The starting design is a 64-residue minibinder that lays two helices against a DUF2470 domain-containing protein from Microbacteriaceae. The structures described here, like all the effects on binding, are computed and do not come from laboratory measurements.

The target sequence, which may be a single domain of the protein, is: MTAFEPDVVAAILSHMNNDHPDDNLVIVRAFGAPDAERAAMVDLDTVGGTWTAWLVPEDETVQVVIPWPAGTIATRGEVRREIVALYDAASSALGLPARDHVG

The starting binder sequence is: SAPTLPELYRLLRAANREFYRRYRAYRALGGGERAERAARELERFWQENVQPIIDRIIALLRAQ

Predicted starting complex, target first:
């Protein structure tokens, strides 16, 4: 199976974009578009996540796919774990301070 | 001479663009054994072509 149920995907995307927009930017800057000024998560599947990044200074947009750190996954519980792992790896790569993983 | 940080950023975007093209081809397979092989090839491509650029960027940032 290469995809999750659409309502599961939509809920995770909504959470990332409404409650954690800064996490999207950190992930995208570390792994795909260091010059991004804004990012939104637009899809996910068993292989990874897809973000749109808005670049400076041209206001250009690009799509960035980043694979899950653990490789291909199968369950929605793994998706949440892998997003946390992506953020932690991205934050570490950019030299940002550690933070709580709850909420 | 060694690449500069702006050159590495350009390389990362190019490598990520190529990864995205390969990812789209994987999605077009729609599942099954061929898609599973393509997913493993995507992981390999990332590790061989994308991650090393990220690692060089990190090393430069930490050497500042």
């Amino acid at each position: 199976m290469t995809a999750f149920e659409p309502d599961v995907v939509a809920a995770i995307l909504s959470h990332m974009n409404n409650d954690h927009p800064d996490d999207n930017l950190v992930i995208v800057r570390a792994f795909g578009a260091p010059d991004a000024e804004r990012a939104a998560m637009v899809d996910l599947d068993t292989v990874g996540g897809t973000w749109t990044a808005w670049l400076v200074p041209e206001d250009e947009t690009v799509q960035v796919v980043i694979p899950w750190p653990a490789g291909t996954i199968a369950t929605r519980g793994e998706v949440r774990r892998e997003i946390v792992a992506l953020y932690d790896a991205a934050s570490s790569a950019l030299g940002l301070p550690a933070r709580d993983h709850v909420g | 001479s060694a690449p500069t940080l702006p050159e590495l950023y350009r390389l990362l975007r190019a490598a990520n663009r190529e990864f995205y093209r390969r990812y789209r081809a994987y999605r077009a397979l729609g599942g099954g054994e061929r898609a599973e092989r393509a997913a493993r090839e995507l992981e390999r491509f990332w590790q061989e072509n994308v991650q090393p650029i990220i690692d060089r960027i990190i090393a430069l940032l930490r050497a500042q």

Along the binder's first helix, Y9, L12, R13 and N16 meet the target where a helix runs into a loop, from F31 to D35. Further on, binder F19, Y20 and Y23 gather around V65 on a target strand, Y26 rests on target T2 and V47, and R27 forms salt bridges with target D43 and D45. On the second helix, E43 meets the target loop at G71 and T72, W46 covers target F31, I66 and P67, and I54 and I58 lie against target F31 and A93, respectively. Each trial makes one change to the parent sequence, meaning the best design up to that point.

Trial 1 makes A39Q in the second helix, and the variant is a far poorer predicted binder. Alanine only grazes target V47 and T72, whereas glutamine lies against T72 and hydrogen-bonds to it. Meanwhile, binder R27 loses its salt bridge to target D43. The longer side chain may disturb the neighboring fit by more than its hydrogen bond repays, and the change is dropped.

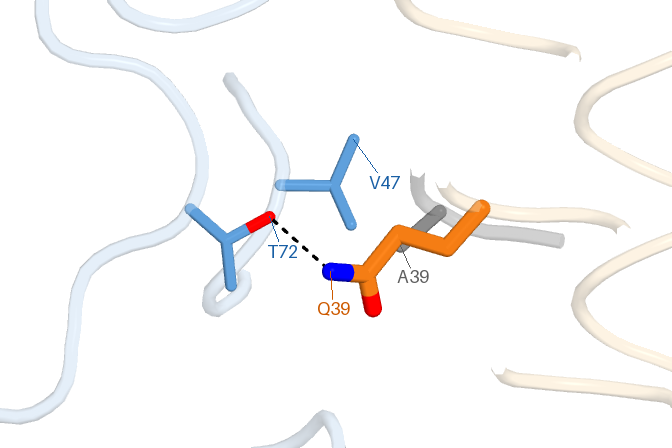
A39Q is shown with the old side chain in gray, the new one in orange, and target V47 and T72 in blue. Dashes in these pictures mark polar contacts in a single prediction; the text goes by what most predictions agree on, which may be fewer bonds.

In trial 2, I57V, also in the second helix, is predicted to be harmless. Isoleucine has no persistent contact with the target, and the smaller valine merely brushes target A93, so little seems to be at stake. With nothing gained, the parent sequence keeps I57.

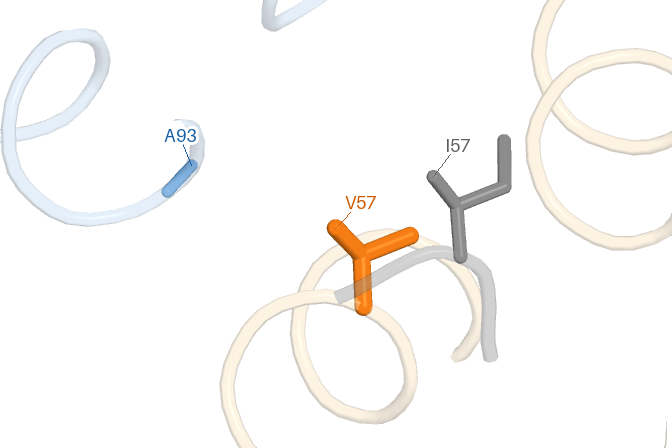
I57V is shown beside target A93.

R13M, in trial 3, is computed to be strongly unfavorable. This first-helix arginine rests on target D35 and L55 and forms a salt bridge with D35. Methionine offers a long, flexible chain without the charge, and the variant cannot be placed reliably on the target. The charge pairing is probably what matters, and R13 stays.

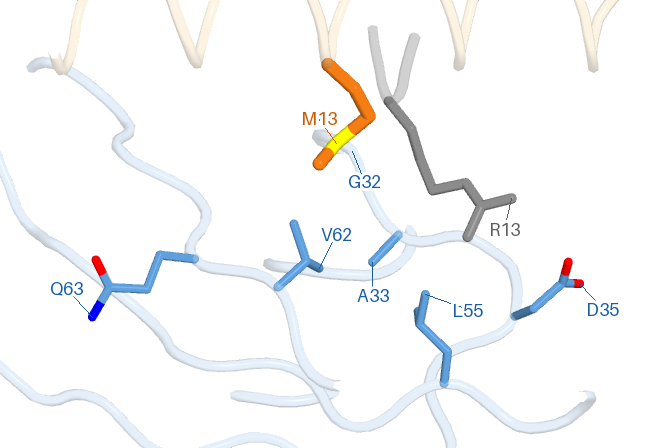
R13M is shown with nearby target residues, including D35, L55 and Q63.

Trial 4 changes the adjacent residue, and L12M is predicted to be very harmful. Leucine sits against target F31 and P34, while the methionine variant has no dependable binding arrangement. Both residues are hydrophobic, so the difference may lie in shape or in methionine's greater flexibility. Leucine is retained.

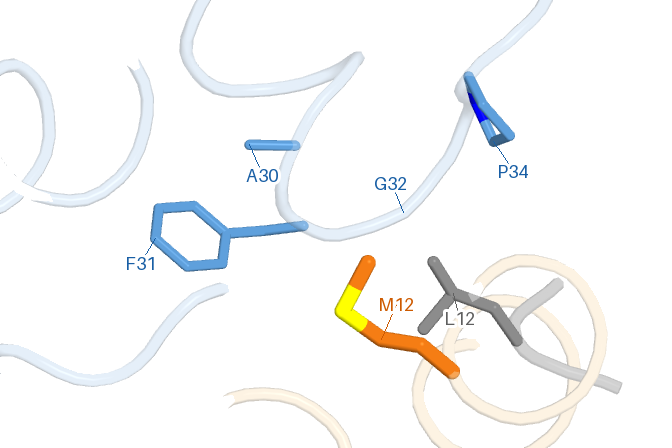
L12M appears with target A30, F31, G32 and P34.

Trial 5 introduces I54W in the second helix and gives a much poorer predicted binder. Isoleucine contacts target F31; tryptophan also reaches P69, L86 and A89, and the binder shifts. Binder Y9 leaves target P34 for F31, A89 and A93, binder R13 loses its salt bridge to target D35, and binder N16 comes off target G32. The large ring appears to find room at the first helix's expense, and it is not kept.

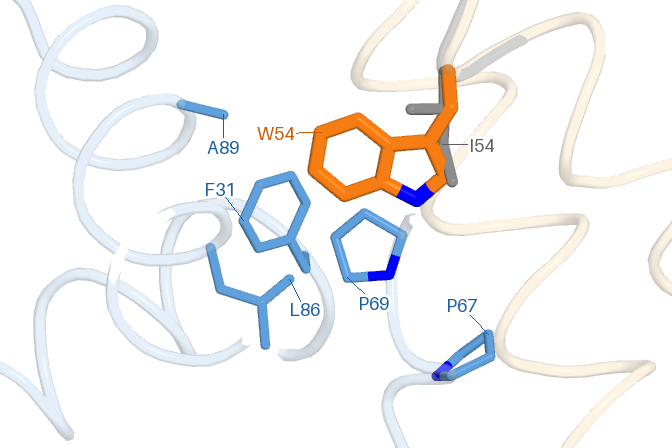
I54W is shown with target F31, P69, L86 and A89, with the old binder superimposed on the new pose.

Trial 6 introduces Y9I in the first helix and gives a better predicted binder. Tyrosine lies on target P34, and isoleucine contacts both P34 and D35. In the second helix, I57 now reaches target P34, and R62 rests on target A93 and hydrogen-bonds to its backbone. In exchange, binder L12 loses target F31, and binder N16 loses its contacts with target F31 and G32. A compact, branched side chain may seat the binder more comfortably on this loop, although no single contact can be credited. Y9I enters the parent sequence.

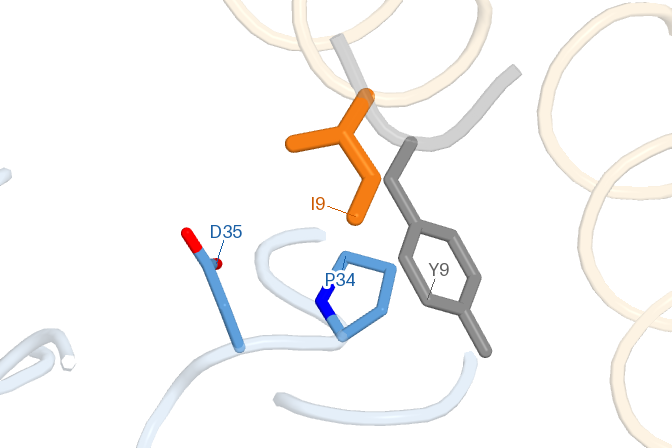
Y9I is shown beside target P34 and D35.

In trial 7, Y23N is computed to be highly unfavorable. From the first helix, tyrosine lies across target D45 and V65 and hydrogen-bonds to D45. Asparagine can also donate a hydrogen bond, but it is probably too short to span these strand residues. No convincing complex emerges, and the change is discarded.

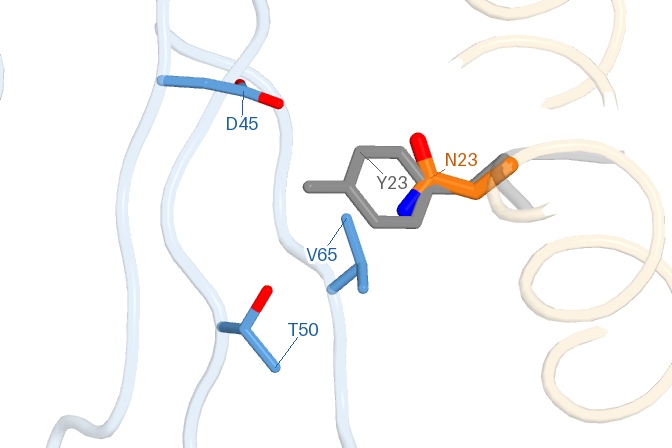
Y23N is overlaid on the earlier design's pose, with target D45, T50 and V65.

Trial 8 tests R13N, which is predicted to be very harmful. The parent sequence still pairs R13 with target D35, whereas the short, neutral asparagine leaves the binder's placement uncertain. Since neither a polar nor a hydrophobic uncharged residue substitutes, the salt bridge is the likely requirement. Arginine remains.

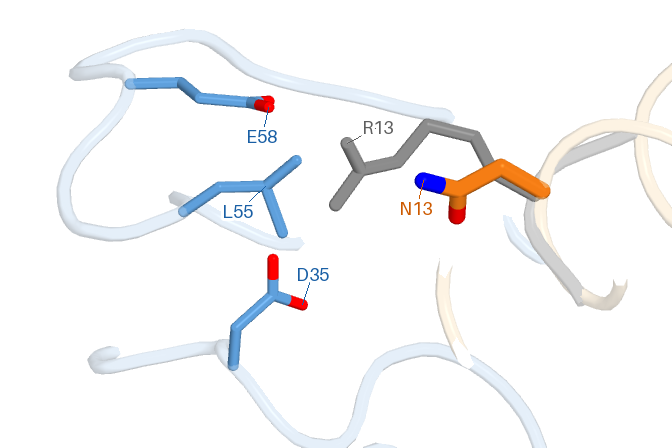
R13N is overlaid on the earlier design's pose, with target D35, L55 and E58.

With I54Y, trial 9 yields a far poorer predicted binder. Isoleucine's contact with target F31 gives way to contacts with P69 and L86 and a hydrogen bond to the P67 backbone, and the binder adopts a different pose. As with tryptophan, a large aromatic residue here seems incompatible with the original seating, so the parent sequence is unchanged.

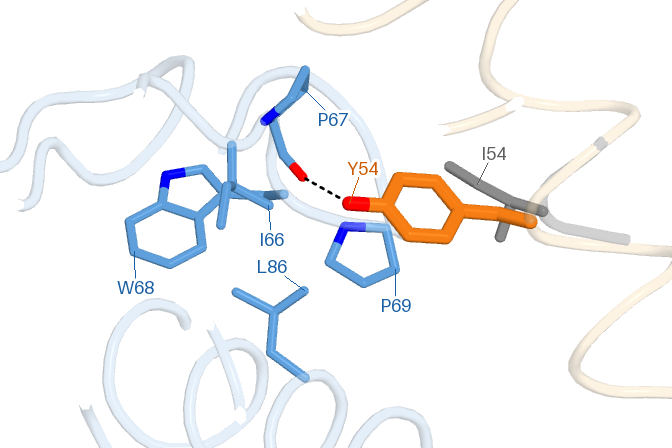
I54Y is shown with target P67, P69 and L86, with the old binder superimposed on the new pose.

Trial 10 places R62Y near the end of the second helix, where it is computed to be strongly unfavorable. Arginine hydrogen-bonds to the backbone of target S92 and A93 and rests on A93. Tyrosine lies along target A93, L94 and G95 and bonds to the L94 backbone, while binder E43 gains a hydrogen bond to target T72. These contacts do not readily explain the outcome, though a positive charge may better suit the exposed carbonyls at the end of the target helix. R62 is kept.

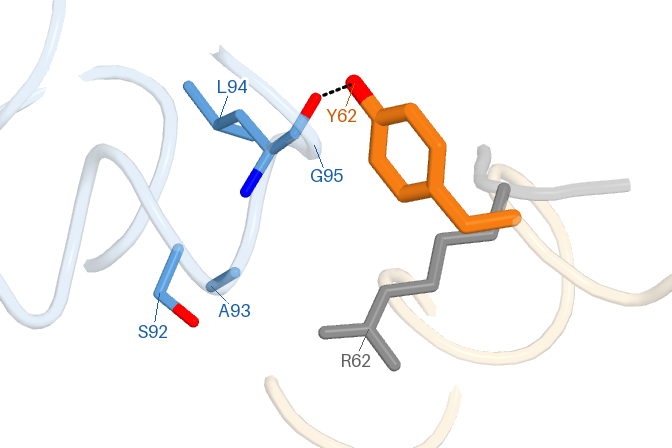
R62Y appears with target S92, A93, L94 and G95.

N16A, the first-helix change in trial 11, is predicted to be very harmful. In the parent sequence asparagine only skims target V64, yet the alanine variant has no well-defined position on the target. So faint a contact does not account for so large an effect. The amide may help by remaining within reach of the target backbone it engages in the starting design, and it stays.

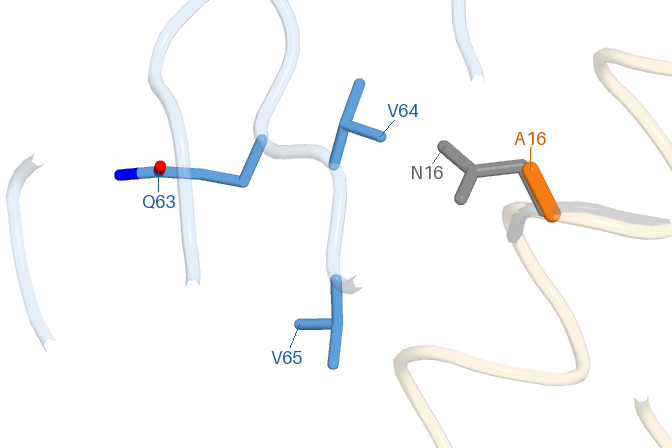
N16A is overlaid on the earlier design's pose, with target Q63, V64 and V65.

In trial 12, the L12Y variant is a much poorer predicted binder. Leucine now sits on target G32 and P34, and with tyrosine the model finds no trustworthy arrangement. Either the ring's bulk or its polar hydroxyl could be responsible, and this trial alone cannot separate them. The change is dropped.

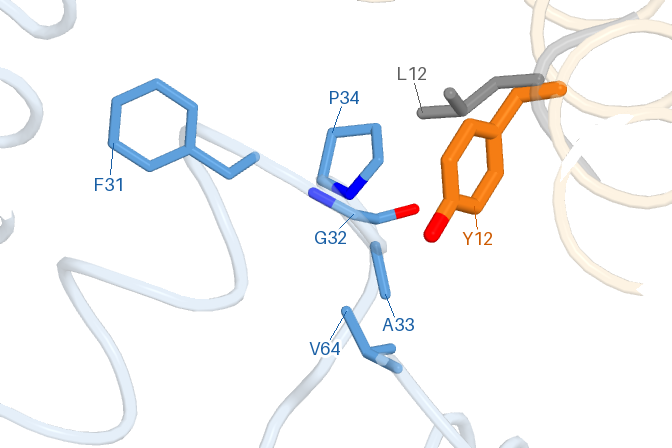
L12Y is shown with target F31, G32, A33, P34 and V64.

Trial 13 makes Y23M, a change computed to be highly unfavorable. Methionine could in principle cover target V65, but it cannot reproduce tyrosine's hydrogen bond to target D45, and the complex becomes uncertain. Together with Y23N, this suggests that the site needs both a broad packing surface and a donor at its tip. Tyrosine is retained.

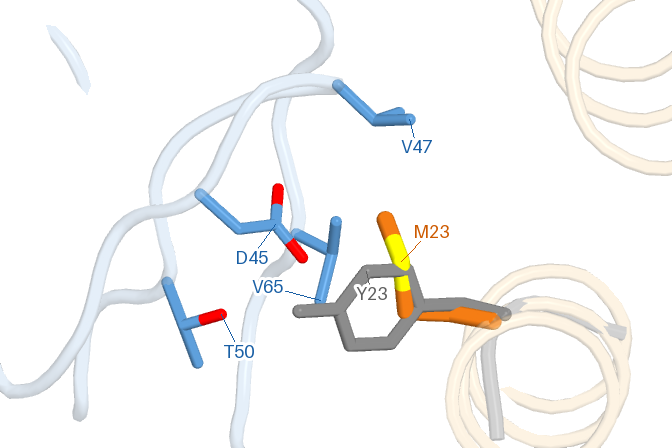
Y23M is overlaid on the earlier design's pose, with target D45, V47, T50 and V65.

A2P, in trial 14, is predicted to be harmless. Neither residue makes lasting contact with the target, and the binder's N-terminal loop presumably accommodates proline's restricted backbone. The change offers no advantage and is not carried forward.

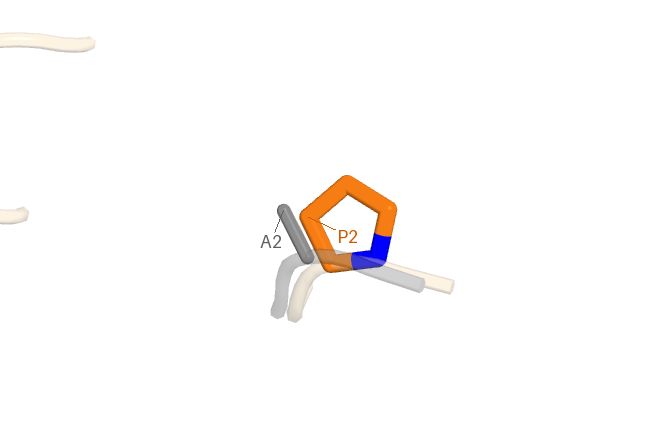
A2P is shown with no target residue near enough to be drawn.

Trial 15 makes W46M in the second helix and produces a far poorer predicted binder. Tryptophan covers I66 and P67 on the target strand, while the methionine variant cannot be positioned with any certainty. Flat aromatic rings often stack well on proline, and a slender chain probably cannot replace that surface. W46 stays.

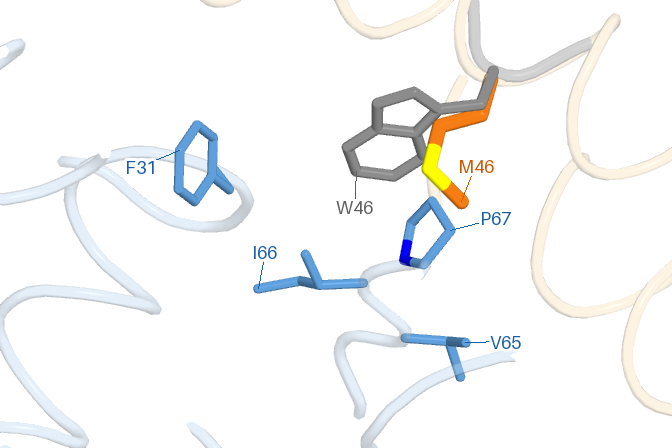
W46M is overlaid on the earlier design's pose, with target F31, V65, I66 and P67.

In trial 16, L12F is computed to be roughly neutral. Leucine's contacts with target G32 and P34 become phenylalanine's with F31 and G32. Binder I58 gains target A30, while binder R62 no longer rests on target A93. Because this ring is tolerated, the hydroxyl is the likelier difficulty in L12Y. The parent sequence keeps leucine.

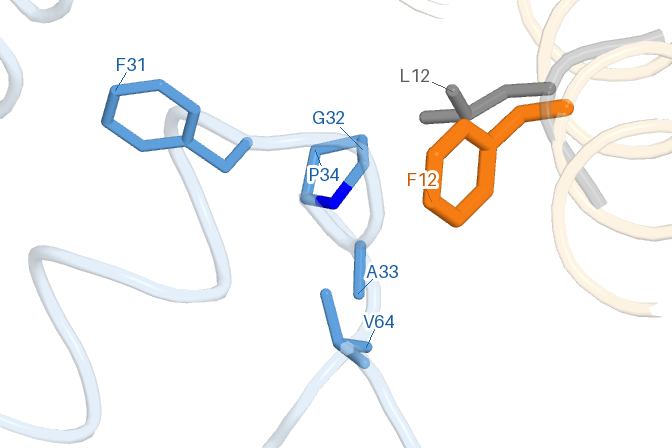
L12F is shown with target F31, G32, A33, P34 and V64.

Trial 17 reverses a charge in the second helix with E43R, which is predicted to be helpful. Glutamate in the parent sequence only brushes target G71, whereas arginine lies against it and hydrogen-bonds to the backbone of target W68. Arginine's length and hydrogen-bond donors plausibly let it use a backbone carbonyl that glutamate cannot. Although binder R62 loses its packing against target A93, the change is adopted.

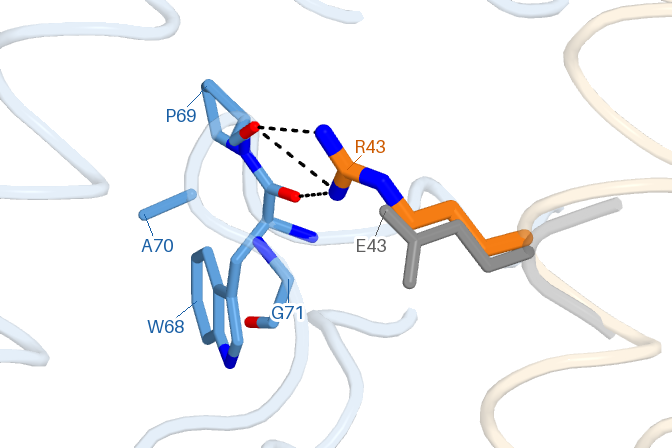
E43R appears with target W68, P69, A70 and G71.

The best design overall therefore carries Y9I and E43R. It is a far better predicted binder than the starting design, and its interface is modelled with confidence.

Its sequence is: SAPTLPELIRLLRAANREFYRRYRAYRALGGGERAERAARELRRFWQENVQPIIDRIIALLRAQ

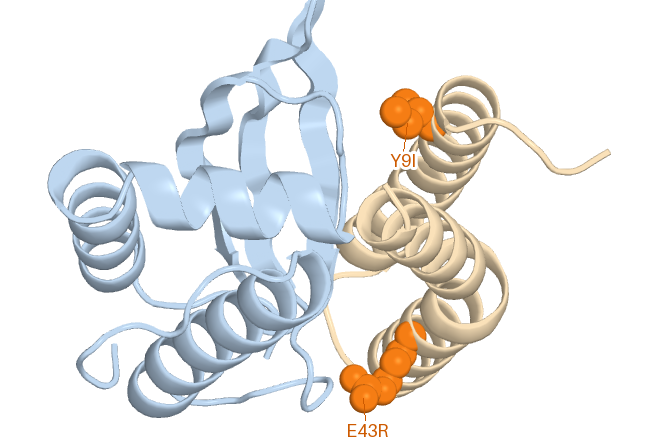
The final complex shows the target in pale blue and the binder in pale orange, with the side chains changed by Y9I and E43R as orange spheres.

Against this target, the predictions favor nonpolar packing framed by well-placed polar groups. At the target's F31 to D35 segment, they prefer isoleucine to tyrosine at binder position 9, leucine or phenylalanine at 12, arginine at 13 to pair with D35, and asparagine at 16, which bonds to the G32 backbone in the final design. Over the target strands, they favor tyrosine at binder position 23, spanning D45 and V65, and tryptophan at 46, lying on P67. Arginines at binder positions 43 and 62 suit the target backbone at W68 and at S92 and A93, respectively, while isoleucine at 54 fits against target F31. Binder F19, Y20, Y26, R27 and I58 also line the interface but are untested, and I57 is varied only before it gains its contact with target P34.

The predictions disfavor removing the binder's charge at 13 or 62, its amide at 16, or its rings at 23 and 46. They also disfavor methionine or tyrosine at 12, glutamine in place of the small alanine at 39, and large aromatics at 54. Several of these changes add local contacts and still give much poorer predicted binders, so a new contact is best judged by what it does to the rest of the interface.